# Mutating a nanobody against a clostridial Hpt domain

The surface this nanobody covers is mostly helical, with a short stretch of loop. It belongs to an Hpt domain-containing protein from an unclassified Clostridium.

Target sequence: MNENFKTALVEAGVDVEGSIRRFCGNEGLYEKFLMKFLADDNFDKMEPAFRDNDFDTALIAAHTLKGVSANLGINRVYEIASEIVNLIRNEKYEDAKGLYNNFENAYKEIYQIIEHEQR

Starting nanobody: EVQLVESGGGLVQPGGSLRLSCAASGRTDSIFLNGWFRQAPGKGRELVASIFGSDDSTYYPDSVEGRFTISRDNAKRMVYLQMNSLRAEDTAVYYCAALSVDYDGDAFRYWGQGTQVTVSS

Predicted structure:
């Protein structure tokens, strides 16, 4: 795993070492799973779902991103996705919509780091 | 909870083939990654194959690439490792492993008890 890439992830709040332990110390496997983050389309469903007040779709997408982020150690995305899930489940829909910009910023930061390493 | 049980280990001559099986039980819907690891005497545990639950894409280290193939059968809740062109250095205890996510998004790692593979002339 490239040291500049690892440093960029750590500076963005990713728990790289804890995640590698979850993959039994295999950095190559962890890195392959990180690259799958670029192929996940659940984020693209979030904004239209909120715009259309389709909170069932928003919940499914946020819950999936929560799980993916937990496995990859992407703590900022995990924390915001978790709160969106909790707010939707408690029928606090406007509060959930209010988190979208923070969620988008956290997601795109990580996406750009991974995309840059892939070239 | 997920429980994993390996089978199919044994003694085989160099150049031979062996197929390992891993039966999964419990909440297997939460498994996103299955893997096979091995541990030779006096060595650390190393990955030899993995398969992603979402799209069946695979990963192999160079030491086994082209010789080992991981596959799964969701209907039977089975994961397999086909080992071909076996060498003495493939002698090890082989472990099935799974990574899963619980209802709150927390990740967990599960292991089987292991099955011995011995490659000897």

Numbering runs sequentially along each chain, with no antibody scheme. All structures are modelled, and every binding outcome is a prediction drawn from them rather than a measurement. Each variant is built on and compared with the incumbent, the best design so far.

## S to D at position 57

Relative to the starting design, this CDR2 mutation makes the nanobody a better predicted binder. The start has no reliable pose, so serine's contacts are unknown. Aspartate forms salt bridges with target K32 and K36 and rests against K36, suggesting that its negative charge helps anchor the loop. This variant becomes the incumbent.

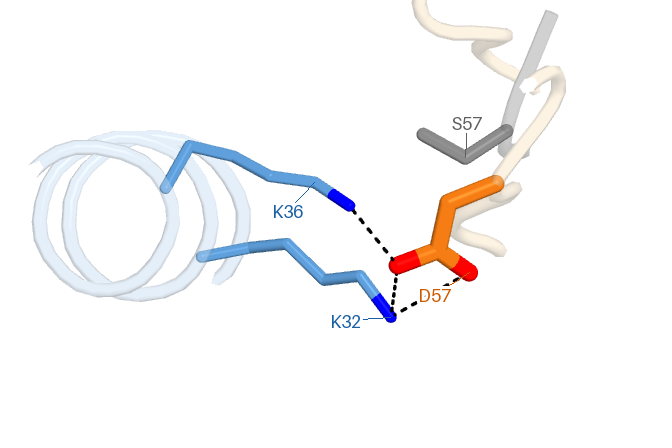
S to D at position 57 beside target K32 and K36, with the old side chain gray, the new one orange and target residues blue. Throughout, dashed lines are the polar contacts of just the one model drawn; the text goes by what most predictions agree on, which may be fewer bonds.

## A to G at position 107

The predicted outcome of this CDR3 mutation is a large gain in binding. Alanine lies against target R22 and F23, whereas glycine makes a backbone hydrogen bond to target N71. Binder G105 gains a backbone hydrogen bond to target R22, and binder D104 meets target Y78, although binder L47 and T58 lose contacts. Glycine's small size and flexibility may let the loop settle better. The mutation is kept.

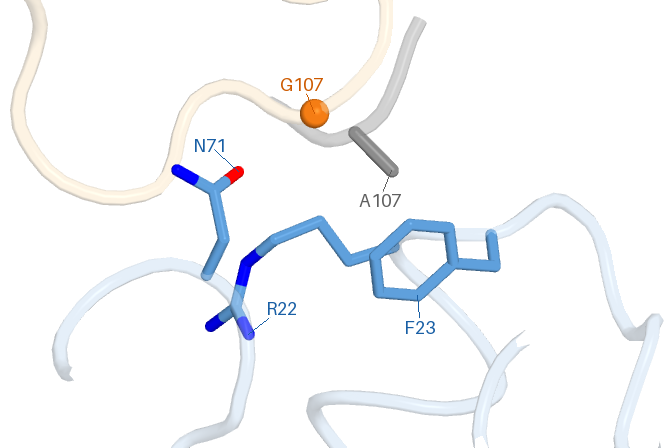
A to G at position 107, with target R22, F23 and N71.

## F to L at position 32

If this CDR1 mutation is applied, binding is expected to stay flat. Both side chains touch target F33, and leucine also reaches target V68. Binder V101 picks up target T64, and binder T58 regains a backbone hydrogen bond to target K32. Either hydrophobic residue seems adequate here, and the incumbent stays.

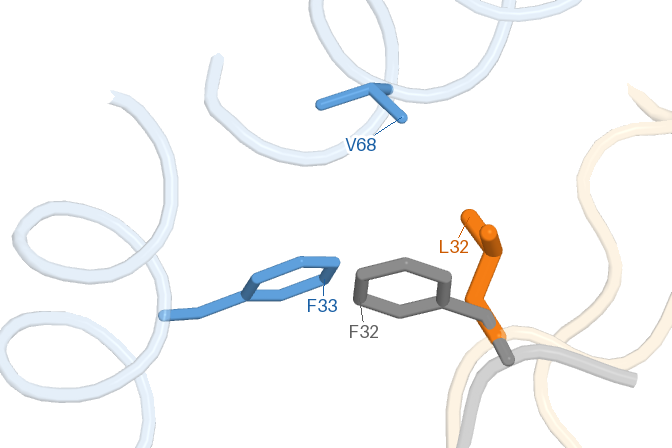
F to L at position 32, with target F33 and V68.

## Y to S at position 59, L to K at 99, G to V at 107

With these mutations in place, predicted binding falls steeply, and no reliable pose remains. In the incumbent, binder Y59 covers target G28, L29 and K32, while binder L99 sits against target F23, F33 and N71. Removing a ring, putting charge among aromatic residues and stiffening the glycine position could each hurt, but their effects cannot be separated. None is kept.

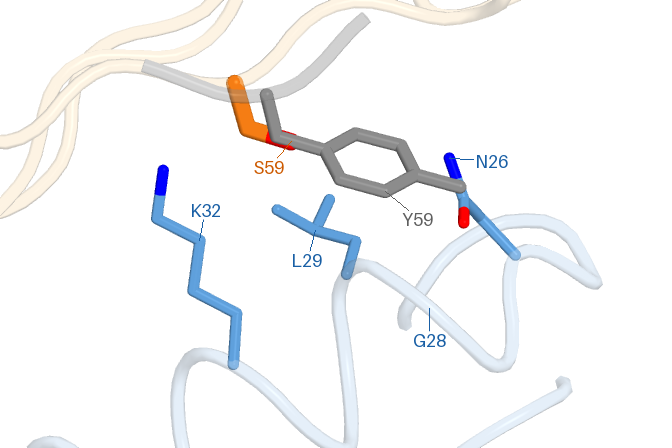
Y to S at position 59, with target N26, G28, L29 and K32.

## V to M at position 101

Compared with the incumbent, this CDR3 mutation gives a poorer predicted binder and is dropped. Valine touches target G67 and V68, but methionine keeps only V68, and binder L99 loses target F33. The longer side chain may fit less neatly in this version of the loop.

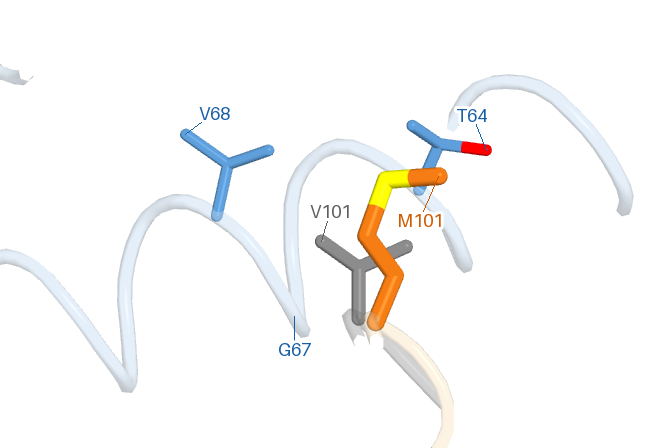
V to M at position 101, with target T64, G67 and V68.

## Y to L at position 103

The computed outcome of this CDR3 mutation is a loss of binding. Tyrosine only grazes target G67 and N71, and leucine grazes N71 alone. Binder L47 and T58 regain their contacts, yet these do not compensate. A ring may suit this spot better, though such faint contacts explain little. Tyrosine stays.

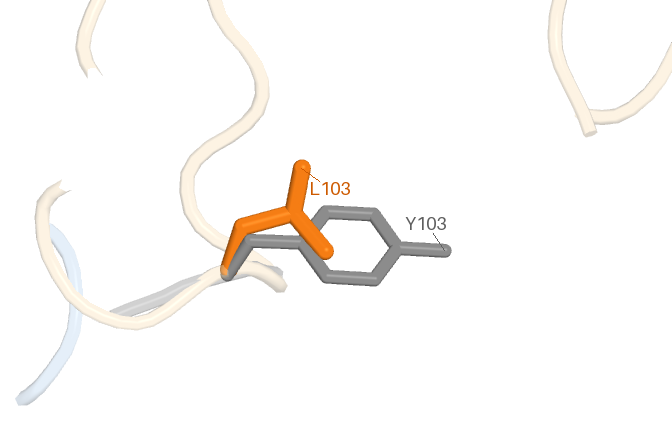
Y to L at position 103, with no target residue close enough to draw.

## D to W at position 106

If tryptophan goes into this CDR3 position, predicted binding drops sharply. Aspartate brushes target R22 and N71. Tryptophan leans on R22, but neighbouring binder G105 loses its backbone hydrogen bond to that residue. The broad, rigid ring may displace the loop, and it is not kept.

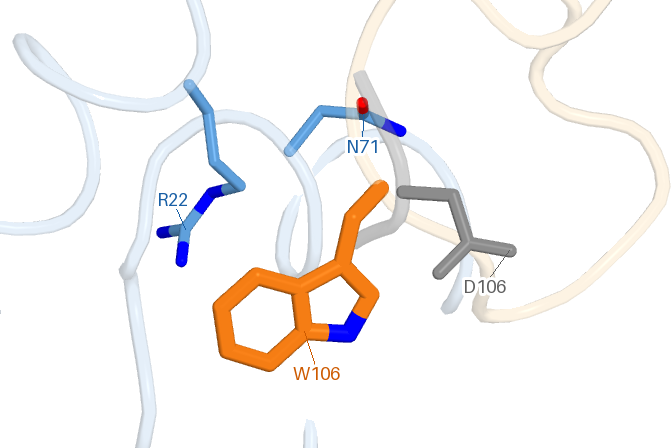
D to W at position 106, with target R22 and N71.

## S to H at position 100

With histidine at this CDR3 position, modelled binding falls. Serine lightly touches target N71, while histidine has no consistent target contact, though binder T58 regains its hydrogen bond. These small shifts leave the loss largely unexplained, and serine stays.

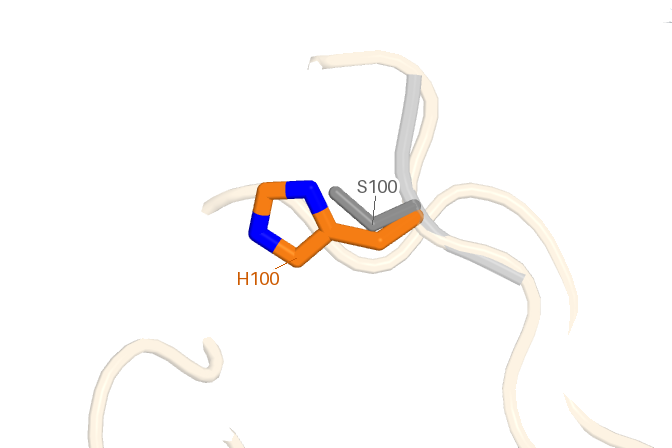
S to H at position 100, with no target residue close enough to draw.

## D to W at position 57, D to Q at 104, G to Y at 107

Relative to the incumbent, this combination makes a far poorer predicted binder, with no dependable pose. It removes the acid that pairs with target K32 and K36, and also binder D104, which forms a salt bridge with target K66 and a hydrogen bond with target Y78. It also puts a ring where glycine was. No single mutation can be blamed, and all are discarded.

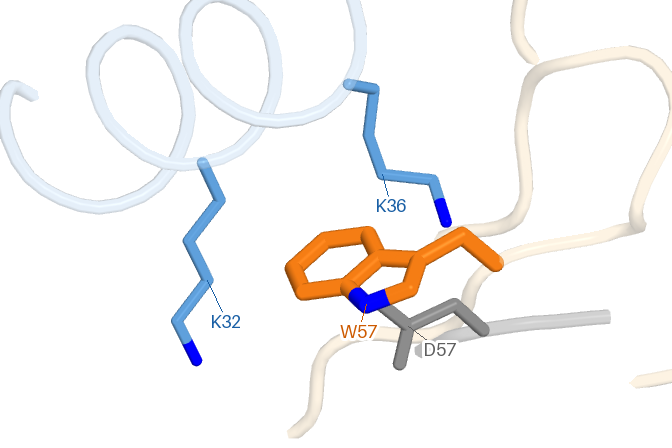
D to W at position 57, with target K32 and K36.

## V to T at position 101

The predicted outcome here is no real change in binding. Threonine keeps valine's contact with target G67 but gives up target V68. Its similar branched shape probably makes the added hydroxyl tolerable. The incumbent keeps valine.

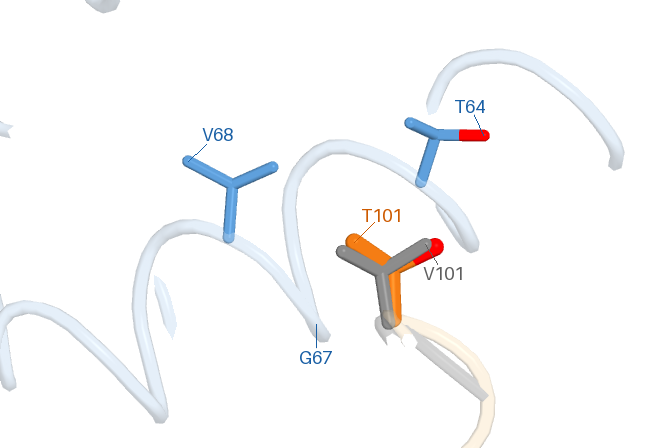
V to T at position 101, with target T64, G67 and V68.

## F to W at position 32, L to F at 33, Y to K at 59

If these mutations are applied, binding is expected to go far down, and the model finds no trustworthy pose. In the incumbent, binder F32 meets target F33, while binder L33 and Y59 both meet target L29. Larger CDR1 residues could crowd this hydrophobic patch, and lysine could repel target K32, but the variant isolates neither effect. The incumbent stands.

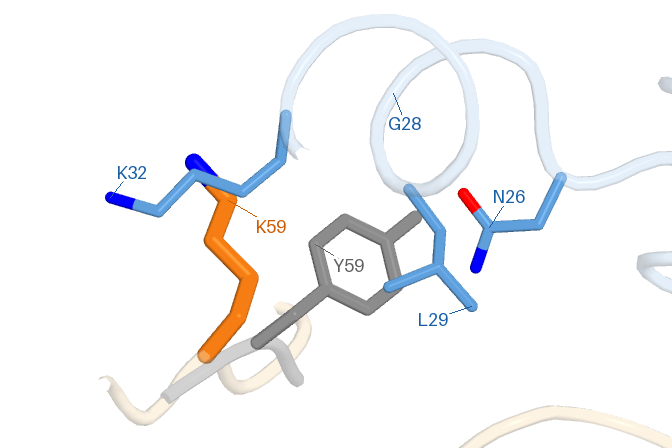
Y to K at position 59, with target N26, G28, L29 and K32.

## F to L at position 52

With this CDR2 mutation in place, predicted binding plunges and the pose becomes uncertain. The phenylalanine spans target L29, K32, F33 and K36. Leucine is also hydrophobic, so the ring's size and flat shape are probably what count, letting it lie along both the nonpolar residues and the lysine stems. Phenylalanine stays.

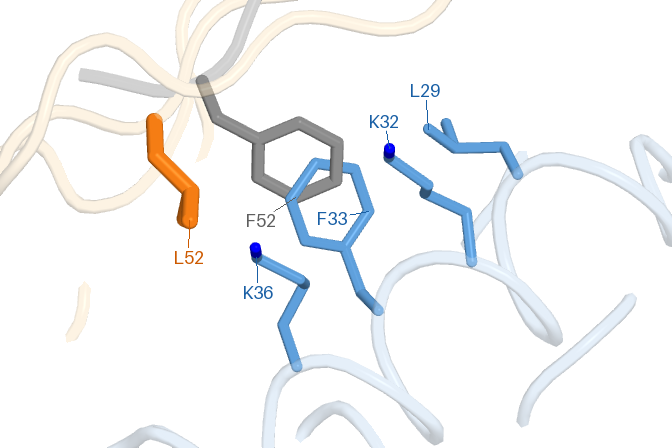
F to L at position 52, with target L29, K32, F33 and K36.

## L to Q at position 33

Against the incumbent, this CDR1 mutation makes a much poorer predicted binder, lacking a reliable pose. Binder L33 rests on target L29, and a polar amide buried there would probably go short of hydrogen-bond partners. Leucine stays.

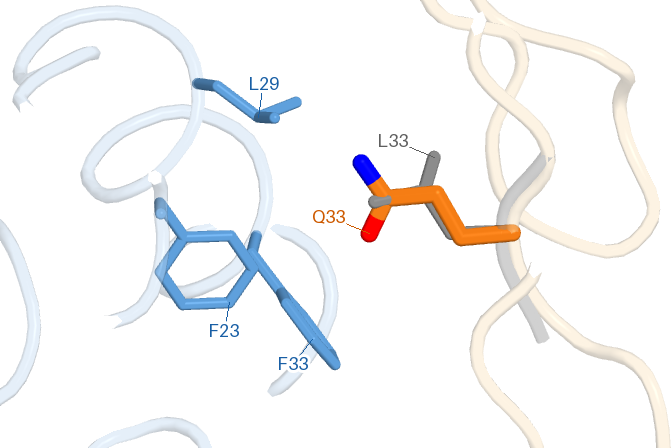
L to Q at position 33, laid onto the earlier design's pose, with target F23, L29 and F33.

## F to T at position 32, S to Y at 50, T to W at 58

The computed outcome of this combination is a large loss of binding, without a credible pose. It shrinks the binder residue touching target F33. It also places big rings at CDR2 positions where serine and threonine just skim target L29 and K32, respectively. Lost packing or crowding could be responsible, and none of the mutations is kept.

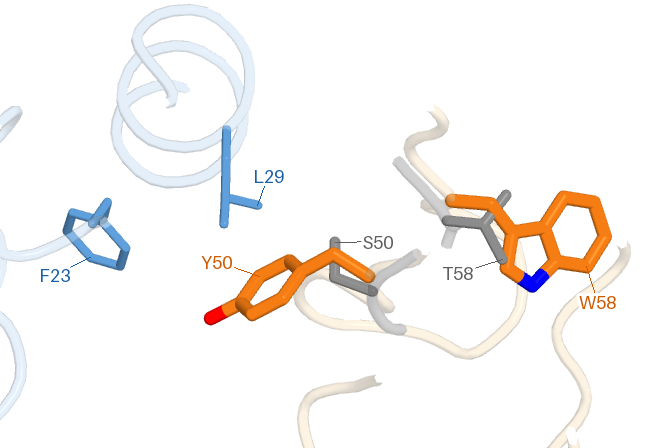
S to Y at position 50 and T to W at 58, laid onto the earlier design's pose, with target F23 and L29.

## D to W at position 104

If this CDR3 mutation is made alone, predicted binding goes down steeply. Tryptophan lies against target A70 and Y78 but forfeits aspartate's salt bridge to K66 and hydrogen bond to Y78. Binder L99, V101 and G105 also lose contacts, with target N71, G67 and R22 respectively, which suggests that the bulk disturbs much of the loop. Aspartate stays.

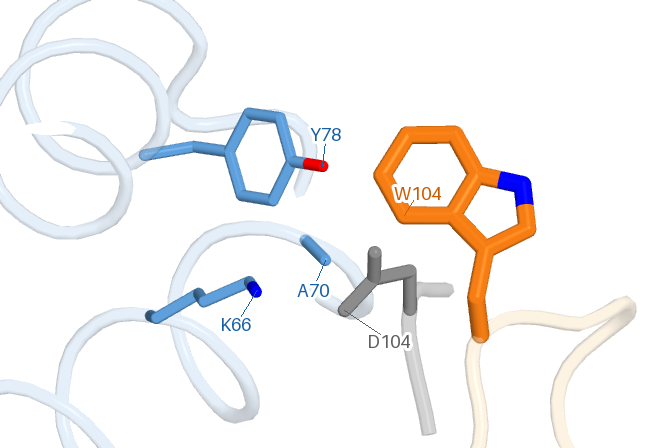
D to W at position 104, with target K66, A70 and Y78.

## F to L at position 32, Y to F at 103, D to R at 106

With these mutations in place, predicted binding rises, and the variant becomes the incumbent. Binder L32 again adds target V68 to F33. Binder F103 settles against target R22, A70 and N71, where tyrosine made only glancing contact. Binder R106, like aspartate, merely brushes target R22 and N71. Binder T58 and S100 gain backbone hydrogen bonds to target K32 and N71, respectively.

Meanwhile, binder L99 loses target F33, and binder D104 loses its salt bridge and hydrogen bond, so those appear dispensable. The leucine was neutral alone, which hints at the CDR3 pair, but neither of those mutations is isolated.

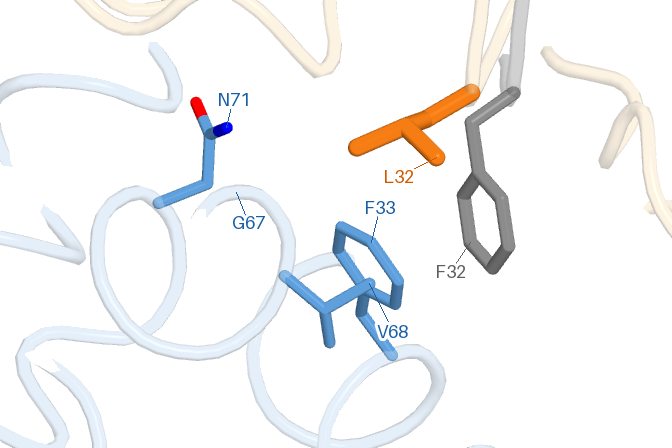
F to L at position 32, with target F33, G67, V68 and N71.

## V to M at position 101, on the updated incumbent

Relative to the incumbent, methionine now gives an equivalent predicted binder and is not kept. Valine rests on target G67, while methionine only skims target H63, G67 and N71. The same mutation hurt earlier, so its cost seems to depend on the surrounding residues.

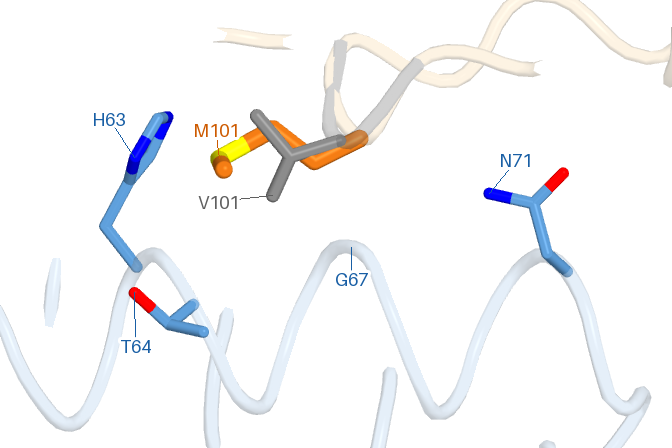
V to M at position 101, with target H63, T64, G67 and N71.

## The resulting design

The best design carries L32, D57, F103, R106 and G107. It is predicted to bind far better than the start, with a confidently modelled interface.

Final sequence: EVQLVESGGGLVQPGGSLRLSCAASGRTDSILLNGWFRQAPGKGRELVASIFGSDDDTYYPDSVEGRFTISRDNAKRMVYLQMNSLRAEDTAVYYCAALSVDFDGRGFRYWGQGTQVTVSS

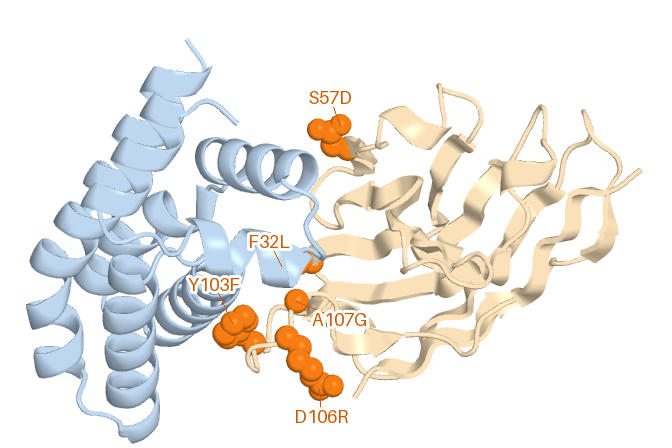
The final complex, with the target pale blue, the binder pale orange and side chains that differ from the start as orange spheres.

## What this target wants

The predictions favor hydrophobic cover over target F23, L29 and F33, supplied by binder L33, F52, Y59 and L99, with either leucine or phenylalanine at 32. Framework residues F37 and L47 extend that cover to the target loop at C24 and N26. Target K32 and K36 suit acidic partners: binder D57 pairs with both, and D55 with K36.

In CDR3, the predictions favor glycine at 107, serine at 100, aspartate at 104 and an aromatic ring at 103, near target R22, A70 and N71. Position 101 is more forgiving, though nothing tried beats valine. They argue against swapping the ring at 52 for leucine, making 33 polar, or putting tryptophan at 104 or 106, where new packing comes at the expense of the loop's existing contacts.